Sequence variants of a nanobody designed against the mannitol operon repressor

The starting design was a 122-residue nanobody (VHH) that sat against a largely helical surface of the mannitol operon repressor from Escherichia coli O6:H1. All structures, and the effect of every replacement, were inferred from computational predictions rather than measured.

Target sequence: MVDQAQDTLRPNNRLSDMQATMEQTQAFENRVLERLNAGKTVRSFLITAVELLTEAVNLLVLQVFRKDDYAVKYAVEPLLDGDGPLGDLSVRLKLIYGLGVINRQEYEDAELLMALREELNHDGNEYAFTDDEILGPFGELHCVAALPPPPQFEPADSSLYAMQIQRYQQAVRSTMVLSLTELISKISLKKAFQK

Starting nanobody, numbered sequentially: QVQLQESGGGLVQPGGSLRLSCAASGFLIRFFLKYWVRQAPGEGREWVSVINGFGSEKYYADSVKGRFTIARDNVKNTLYLLMDSLKSDDTAVYYCAAGPARSRRVEDYTHWGQGTQVTVSS

Backbone model:
Amino acid sequence: MVDQAQDTLRPNNRLSDMQATMEQTQAFENRVLERLNAGKTVRSFLITAVELLTEAVNLLVLQVFRKDDYAVKYAVEPLLDGDGPLGDLSVRLKLIYGLGVINRQEYEDAELLMALREELNHDGNEYAFTDDEILGPFGELHCVAALPPPPQFEPADSSLYAMQIQRYQQAVRSTMVLSLTELISKISLKKAFQK
Amino acid sequence: QVQLQESGGGLVQPGGSLRLSCAASGFLIRFFLKYWVRQAPGEGREWVSVINGFGSEKYYADSVKGRFTIARDNVKNTLYLLMDSLKSDDTAVYYCAAGPARSRRVEDYTHWGQGTQVTVSS
Repeated sequence: MVDQAQDTLRPNNRLSDMQATMEQTQAFENRVLERLNAGKTVRSFLITAVELLTEAVNLLVLQVFRKDDYAVKYAVEPLLDGDGPLGDLSVRLKLIYGLGVINRQEYEDAELLMALREELNHDGNEYAFTDDEILGPFGELHCVAALPPPPQFEPADSSLYAMQIQRYQQAVRSTMVLSLTELISKISLKKAFQK
Repeated sequence: QVQLQESGGGLVQPGGSLRLSCAASGFLIRFFLKYWVRQAPGEGREWVSVINGFGSEKYYADSVKGRFTIARDNVKNTLYLLMDSLKSDDTAVYYCAAGPARSRRVEDYTHWGQGTQVTVSS
């Protein structure tokens, strides 16, 4: 007699839950990648990145609170509204780091992205992805293993040189899209009260 | 525009100490200004130390490990180099510099201060 009751006749709710979680995780990661890849300027890219980071952080913050209707209405919502003590993304980020939900590298990368977006809000200049003012902060991100090197600037032809510069800019942009997709997706997968 | 100004150099006896400061202004300076470099008389520029923008990772040239300490104050936008146990071969002009992350190649650095002279002599 084959013991198939353990393998086939007992529904495994953990397996079904794992499949649903994997599908939601993949759908979120695909949306992050698509949204980041749509931004053509440094400004639009960073605005989108911080918006997606905010979504991931807010989901983690909600995990640490009671979920019953009374607690949500009378305690959690007043804490989390825009005027509440946990209304700011910066405060929420410190909370999830202080509780150990995210690690130091994730916290530092998130703080850097917020700072860079905020500086661009106050700066009227437009930047290329390959400007030193942008490459410096991008290189500090732990999630970015290596930025593409610049091309050599010894063109035989000015049209060829222009193409080299355009490829360099696109290579940096693509590296950032992939690196931040991974970071934001990793943060979205965190579980409160699991180290 | 990034602007950098070093201070704190001077004449000191061997075994002495100095604290160099680099005052900075500019876009996101804490993630951009991170290097100390020195240039001894008649020599090229030599990387001395780096700190990341968070202050969590610090690295030193072998010639200064254990004697020099890099630090930053992000409220004041200031980079420091505390130099202890100074030797005559530490005599150099010291520069703070900004550049890409994780580069020991001074050729990669894009912004420089004017330098401050450190002289270690009996």

In the binder's CDR1, Phe27, Leu28, Phe31 and Phe32 covered a target patch where Leu112, Leu116, Leu120 and Pro137 lay among acidic side chains, while Lys34 formed a salt bridge with target Glu140. CDR2 reached target Glu108, Leu112 and Glu140, and the contacts of CDR3 included target Asp132, Gly139 and Glu140. Each trial was compared with the reference, the best design up to that point.

1. Leu33Ala in CDR1 and Ala101Trp in CDR3 together ranked far better, giving a new reference. Leu33 had made no consistent contact, whereas Ala33 hydrogen-bonded through its backbone to target Glu140. Trp101 lay against the same glutamate, which lost its salt bridge with binder Lys34. The smaller residue at 33 may have let CDR1 settle closer, but the two contributions were not separated.

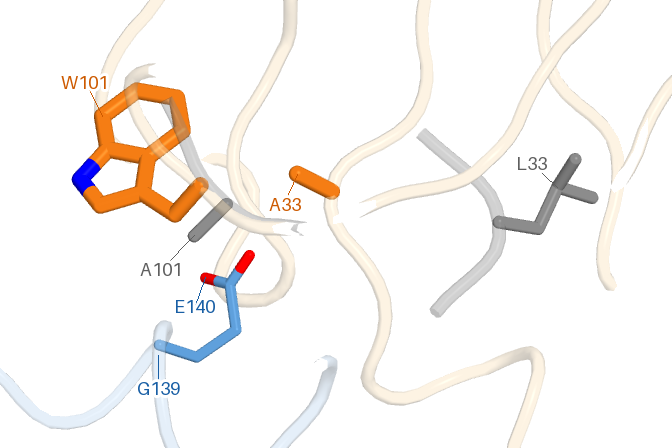
Leu33Ala and Ala101Trp near target Gly139 and Glu140, with old side chains gray, new ones orange and target residues blue. These views use one predicted model apiece and draw its polar contacts as dashes; the description keeps to bonds found in a majority of the models.

2. Phe32Gln in CDR1 made predicted binding far weaker and was dropped. The ring had covered target Glu133, Gly136 and Pro137, a surface that a flexible amide probably fitted poorly. The variant could not be placed reliably, so its contacts were unknown.

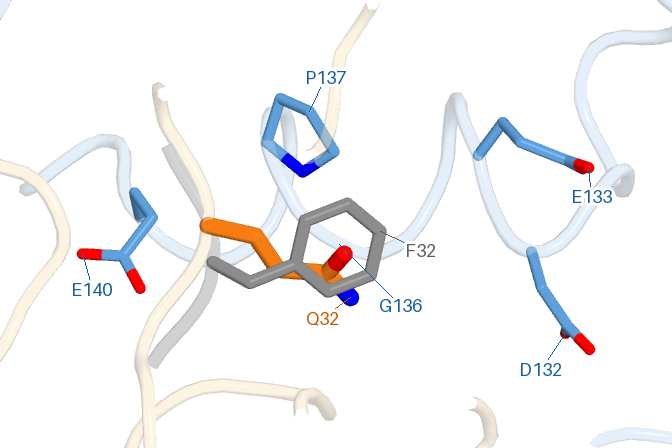
Phe32Gln beside target Glu133, Gly136 and Pro137.

3. With Leu28Ile in CDR1, predicted affinity was far lower, and leucine stayed. It had touched target Leu116, Glu119 and Pro137, whereas the isoleucine variant had no dependable placement. Since isoleucine is equally large but branches nearer the backbone, shape appeared to matter beyond hydrophobicity.

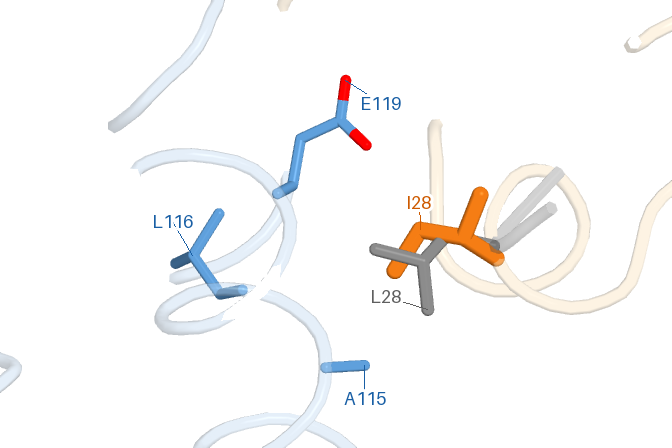
Leu28Ile near target Ala115, Leu116 and Glu119, with the old binder laid onto the new pose.

4. Trp101Lys ranked far worse and was not kept. The indole had rested on target Glu140, and although lysine could in principle pair with that acid, the resulting complex was uncertain. Positive charge apparently did not substitute for the broad ring.

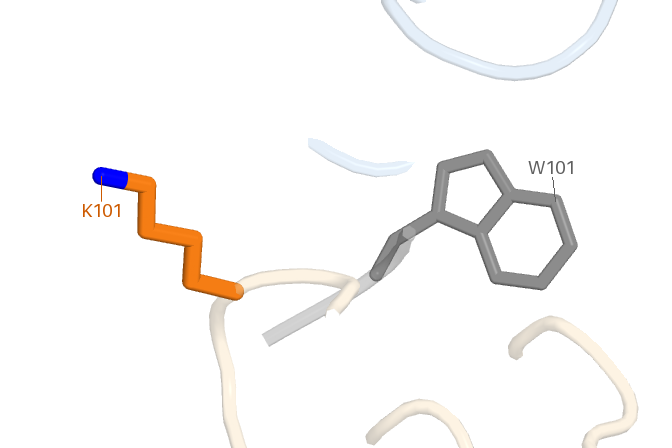
Trp101Lys, with the old binder superimposed on the new pose.

5. Leu28Tyr made the modelled interaction far weaker, leaving the reference unchanged. Again no trustworthy pose emerged. The larger, more polar ring may have been hard to accommodate where leucine had met target Leu116, Glu119 and Pro137.

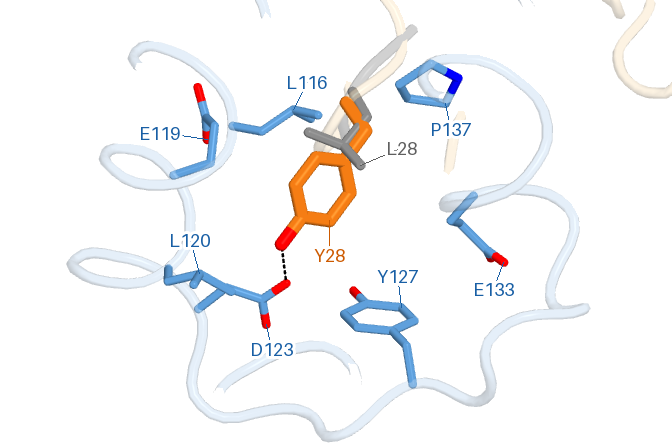
Leu28Tyr among target Leu116, Glu119, Leu120 and Pro137.

6. Phe27Asn in CDR1 ranked slightly better and was carried forward. Phenylalanine had lain against target Asp123, Tyr127 and Glu133; asparagine instead touched Glu119 and hydrogen-bonded to Asp123. Binder Leu28 shifted from target Leu116 and Pro137 to Leu120, Tyr127 and Glu133, perhaps compensating for the missing ring.

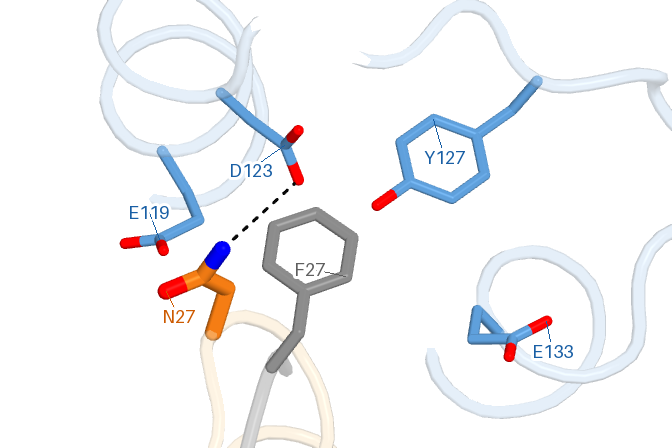
Phe27Asn with target Glu119, Asp123, Tyr127 and Glu133.

7. Predicted binding was weaker with Phe32Met, so phenylalanine remained. Methionine still reached target Gly136 and Pro137 but not Glu133, and binder Trp101 lost its packing against target Glu140. A flexible hydrophobic chain seemed an incomplete substitute for a flat ring.

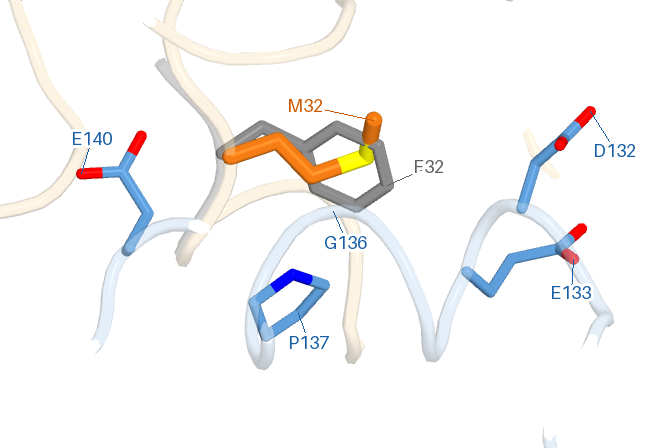
Phe32Met beside target Glu133, Gly136, Pro137 and Glu140.

8. Gly53Tyr in CDR2 gave higher predicted affinity and entered the reference. Tyrosine preserved glycine's backbone hydrogen bond to target Glu140 and added packing against Leu112 and Glu140. Covering surface that glycine had left open plausibly explained the gain, even though binder Trp101 drew away from that glutamate.

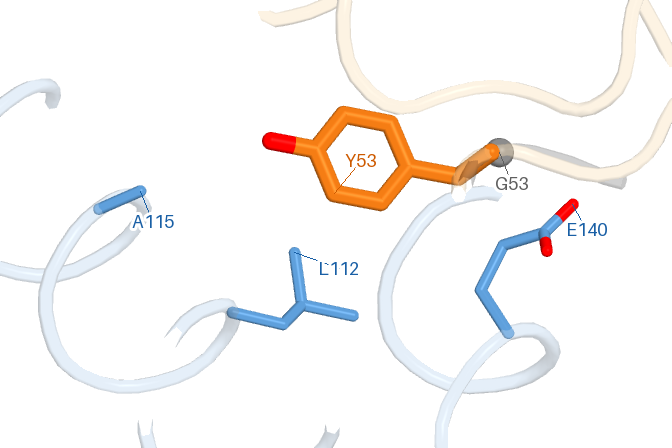
Gly53Tyr near target Leu112, Ala115 and Glu140.

9. Phe32Gln, now in the design carrying Asn27 and Tyr53, ranked worse and was set aside. Hydrogen bonds to the backbone of target Asp132 and Glu133 replaced the ring's packing. Target Glu140 gained a hydrogen bond from binder Asn52 but lost the one from Ala33. The new polar contacts apparently did not repay these losses.

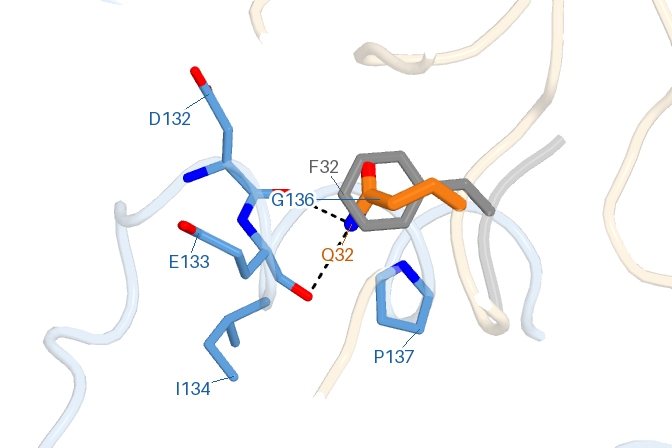
Phe32Gln with target Asp132, Glu133, Gly136 and Pro137.

10. Ala33Asn left predicted binding about the same, and alanine was retained. Asparagine only grazed target Glu140, which lost its backbone hydrogen bonds from binder positions 33 and 53, and binder Phe32 left target Gly136 and Pro137. New hydrogen bonds from binder Asn52 and Trp101, to target Glu140 and Asp132 respectively, may have balanced this.

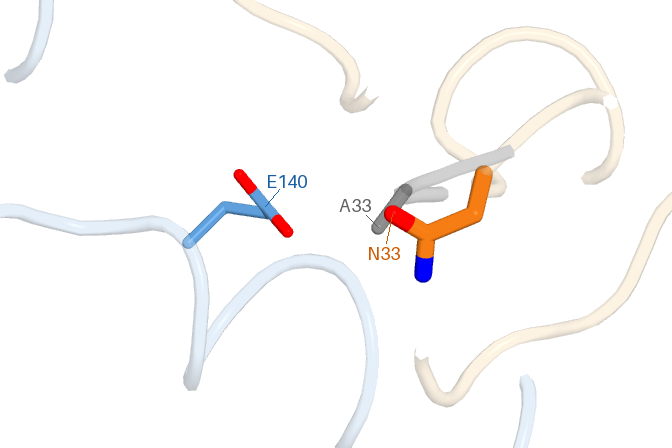
Ala33Asn beside target Glu140.

11. Thr110Arg in CDR3 ranked about level with the reference and was not adopted. Threonine's packing against target Asp132 became a salt bridge. The cost of desolvating the charges and ordering a long side chain may have cancelled the attraction.

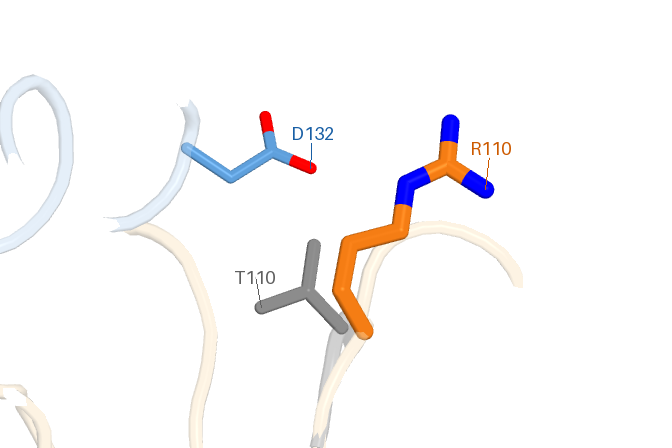
Thr110Arg beside target Asp132.

12. With Asn27Phe, the modelled interaction became slightly stronger, and the restored phenylalanine was kept. The hydrogen bond to target Asp123 gave way to packing across Leu120, Asp123, Tyr127 and Glu133, and binder Leu28 returned to target Pro137. The opposite replacement had been slightly favored before Tyr53 was present, and the contacts did not explain the reversal.

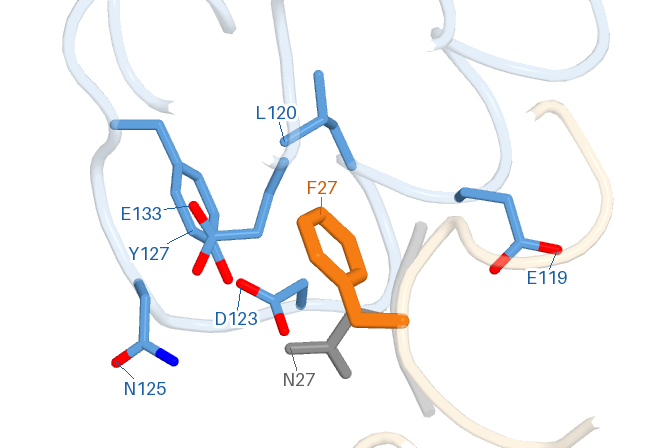
Asn27Phe among target Leu120, Asp123, Tyr127 and Glu133.

13. Combining Phe27Trp with Phe32Asn lowered predicted affinity, and neither was kept. Trp27 exchanged target Glu133 for Glu119 and hydrogen-bonded to Asp123, while Asn32 touched only Gly136. Binder Ala33 also lost its bond to target Glu140. Earlier trials suggested position 32 as the cause, but neither replacement was tested alone.

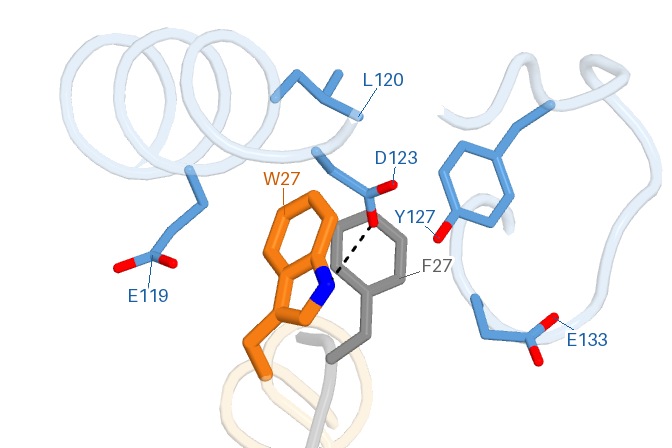
Phe27Trp among target Glu119, Leu120, Asp123, Tyr127 and Glu133.

14. Phe32Thr together with Trp101Lys ranked worse, and the reference stood. Threonine held target Gly136 and Pro137 but lost Glu133, while lysine lay against target Glu140, which Trp101 by then only brushed. Removal of either aromatic ring could have contributed.

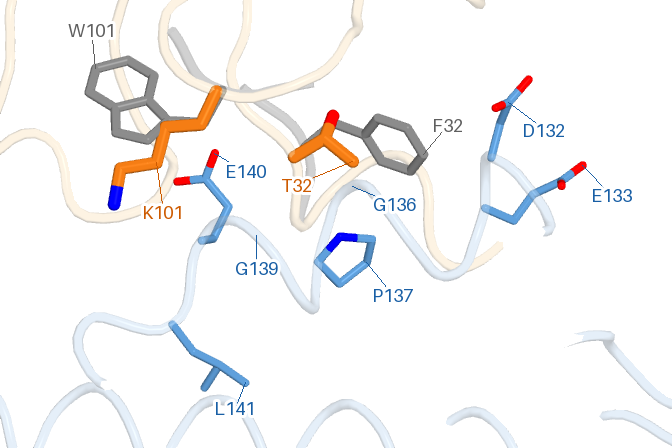
Phe32Thr and Trp101Lys near target Glu133, Gly136, Pro137 and Glu140.

The best design was the reference from trial 12. It differed from the start by Leu33Ala, Gly53Tyr and Ala101Trp, and its predicted binding was far stronger, with a confidently modelled interface.

Final sequence: QVQLQESGGGLVQPGGSLRLSCAASGFLIRFFAKYWVRQAPGEGREWVSVINYFGSEKYYADSVKGRFTIARDNVKNTLYLLMDSLKSDDTAVYYCAAGPWRSRRVEDYTHWGQGTQVTVSS

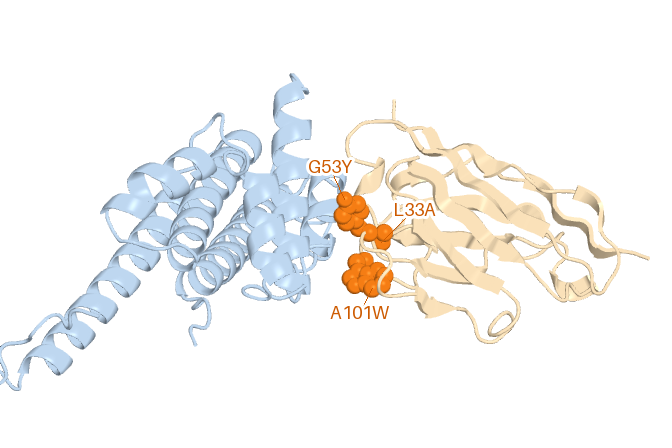
The final complex, with the target pale blue, the binder pale orange and side chains that differ from the start as orange spheres.

Despite this site's many acidic residues, the predictions favored shaped hydrophobic packing, chiefly from CDR1. Binder Phe32, over target Glu133, Gly136 and Pro137, outranked every variant that replaced it, and binder Leu28 was strongly preferred to isoleucine or tyrosine. Position 27 accepted either phenylalanine or asparagine. Binder Phe31 and Phe54 both met target Leu112 but were never varied.

Around target Glu140, the predictions favored tyrosine at binder position 53 and the pairing of Ala33 with Trp101, although asparagine was tolerated at 33. Added positive charge brought no predicted benefit, making little difference at 110 and ranking worse at 101. The changes most clearly disfavored were removing the ring at 32, reshaping the leucine at 28 and placing lysine at 101.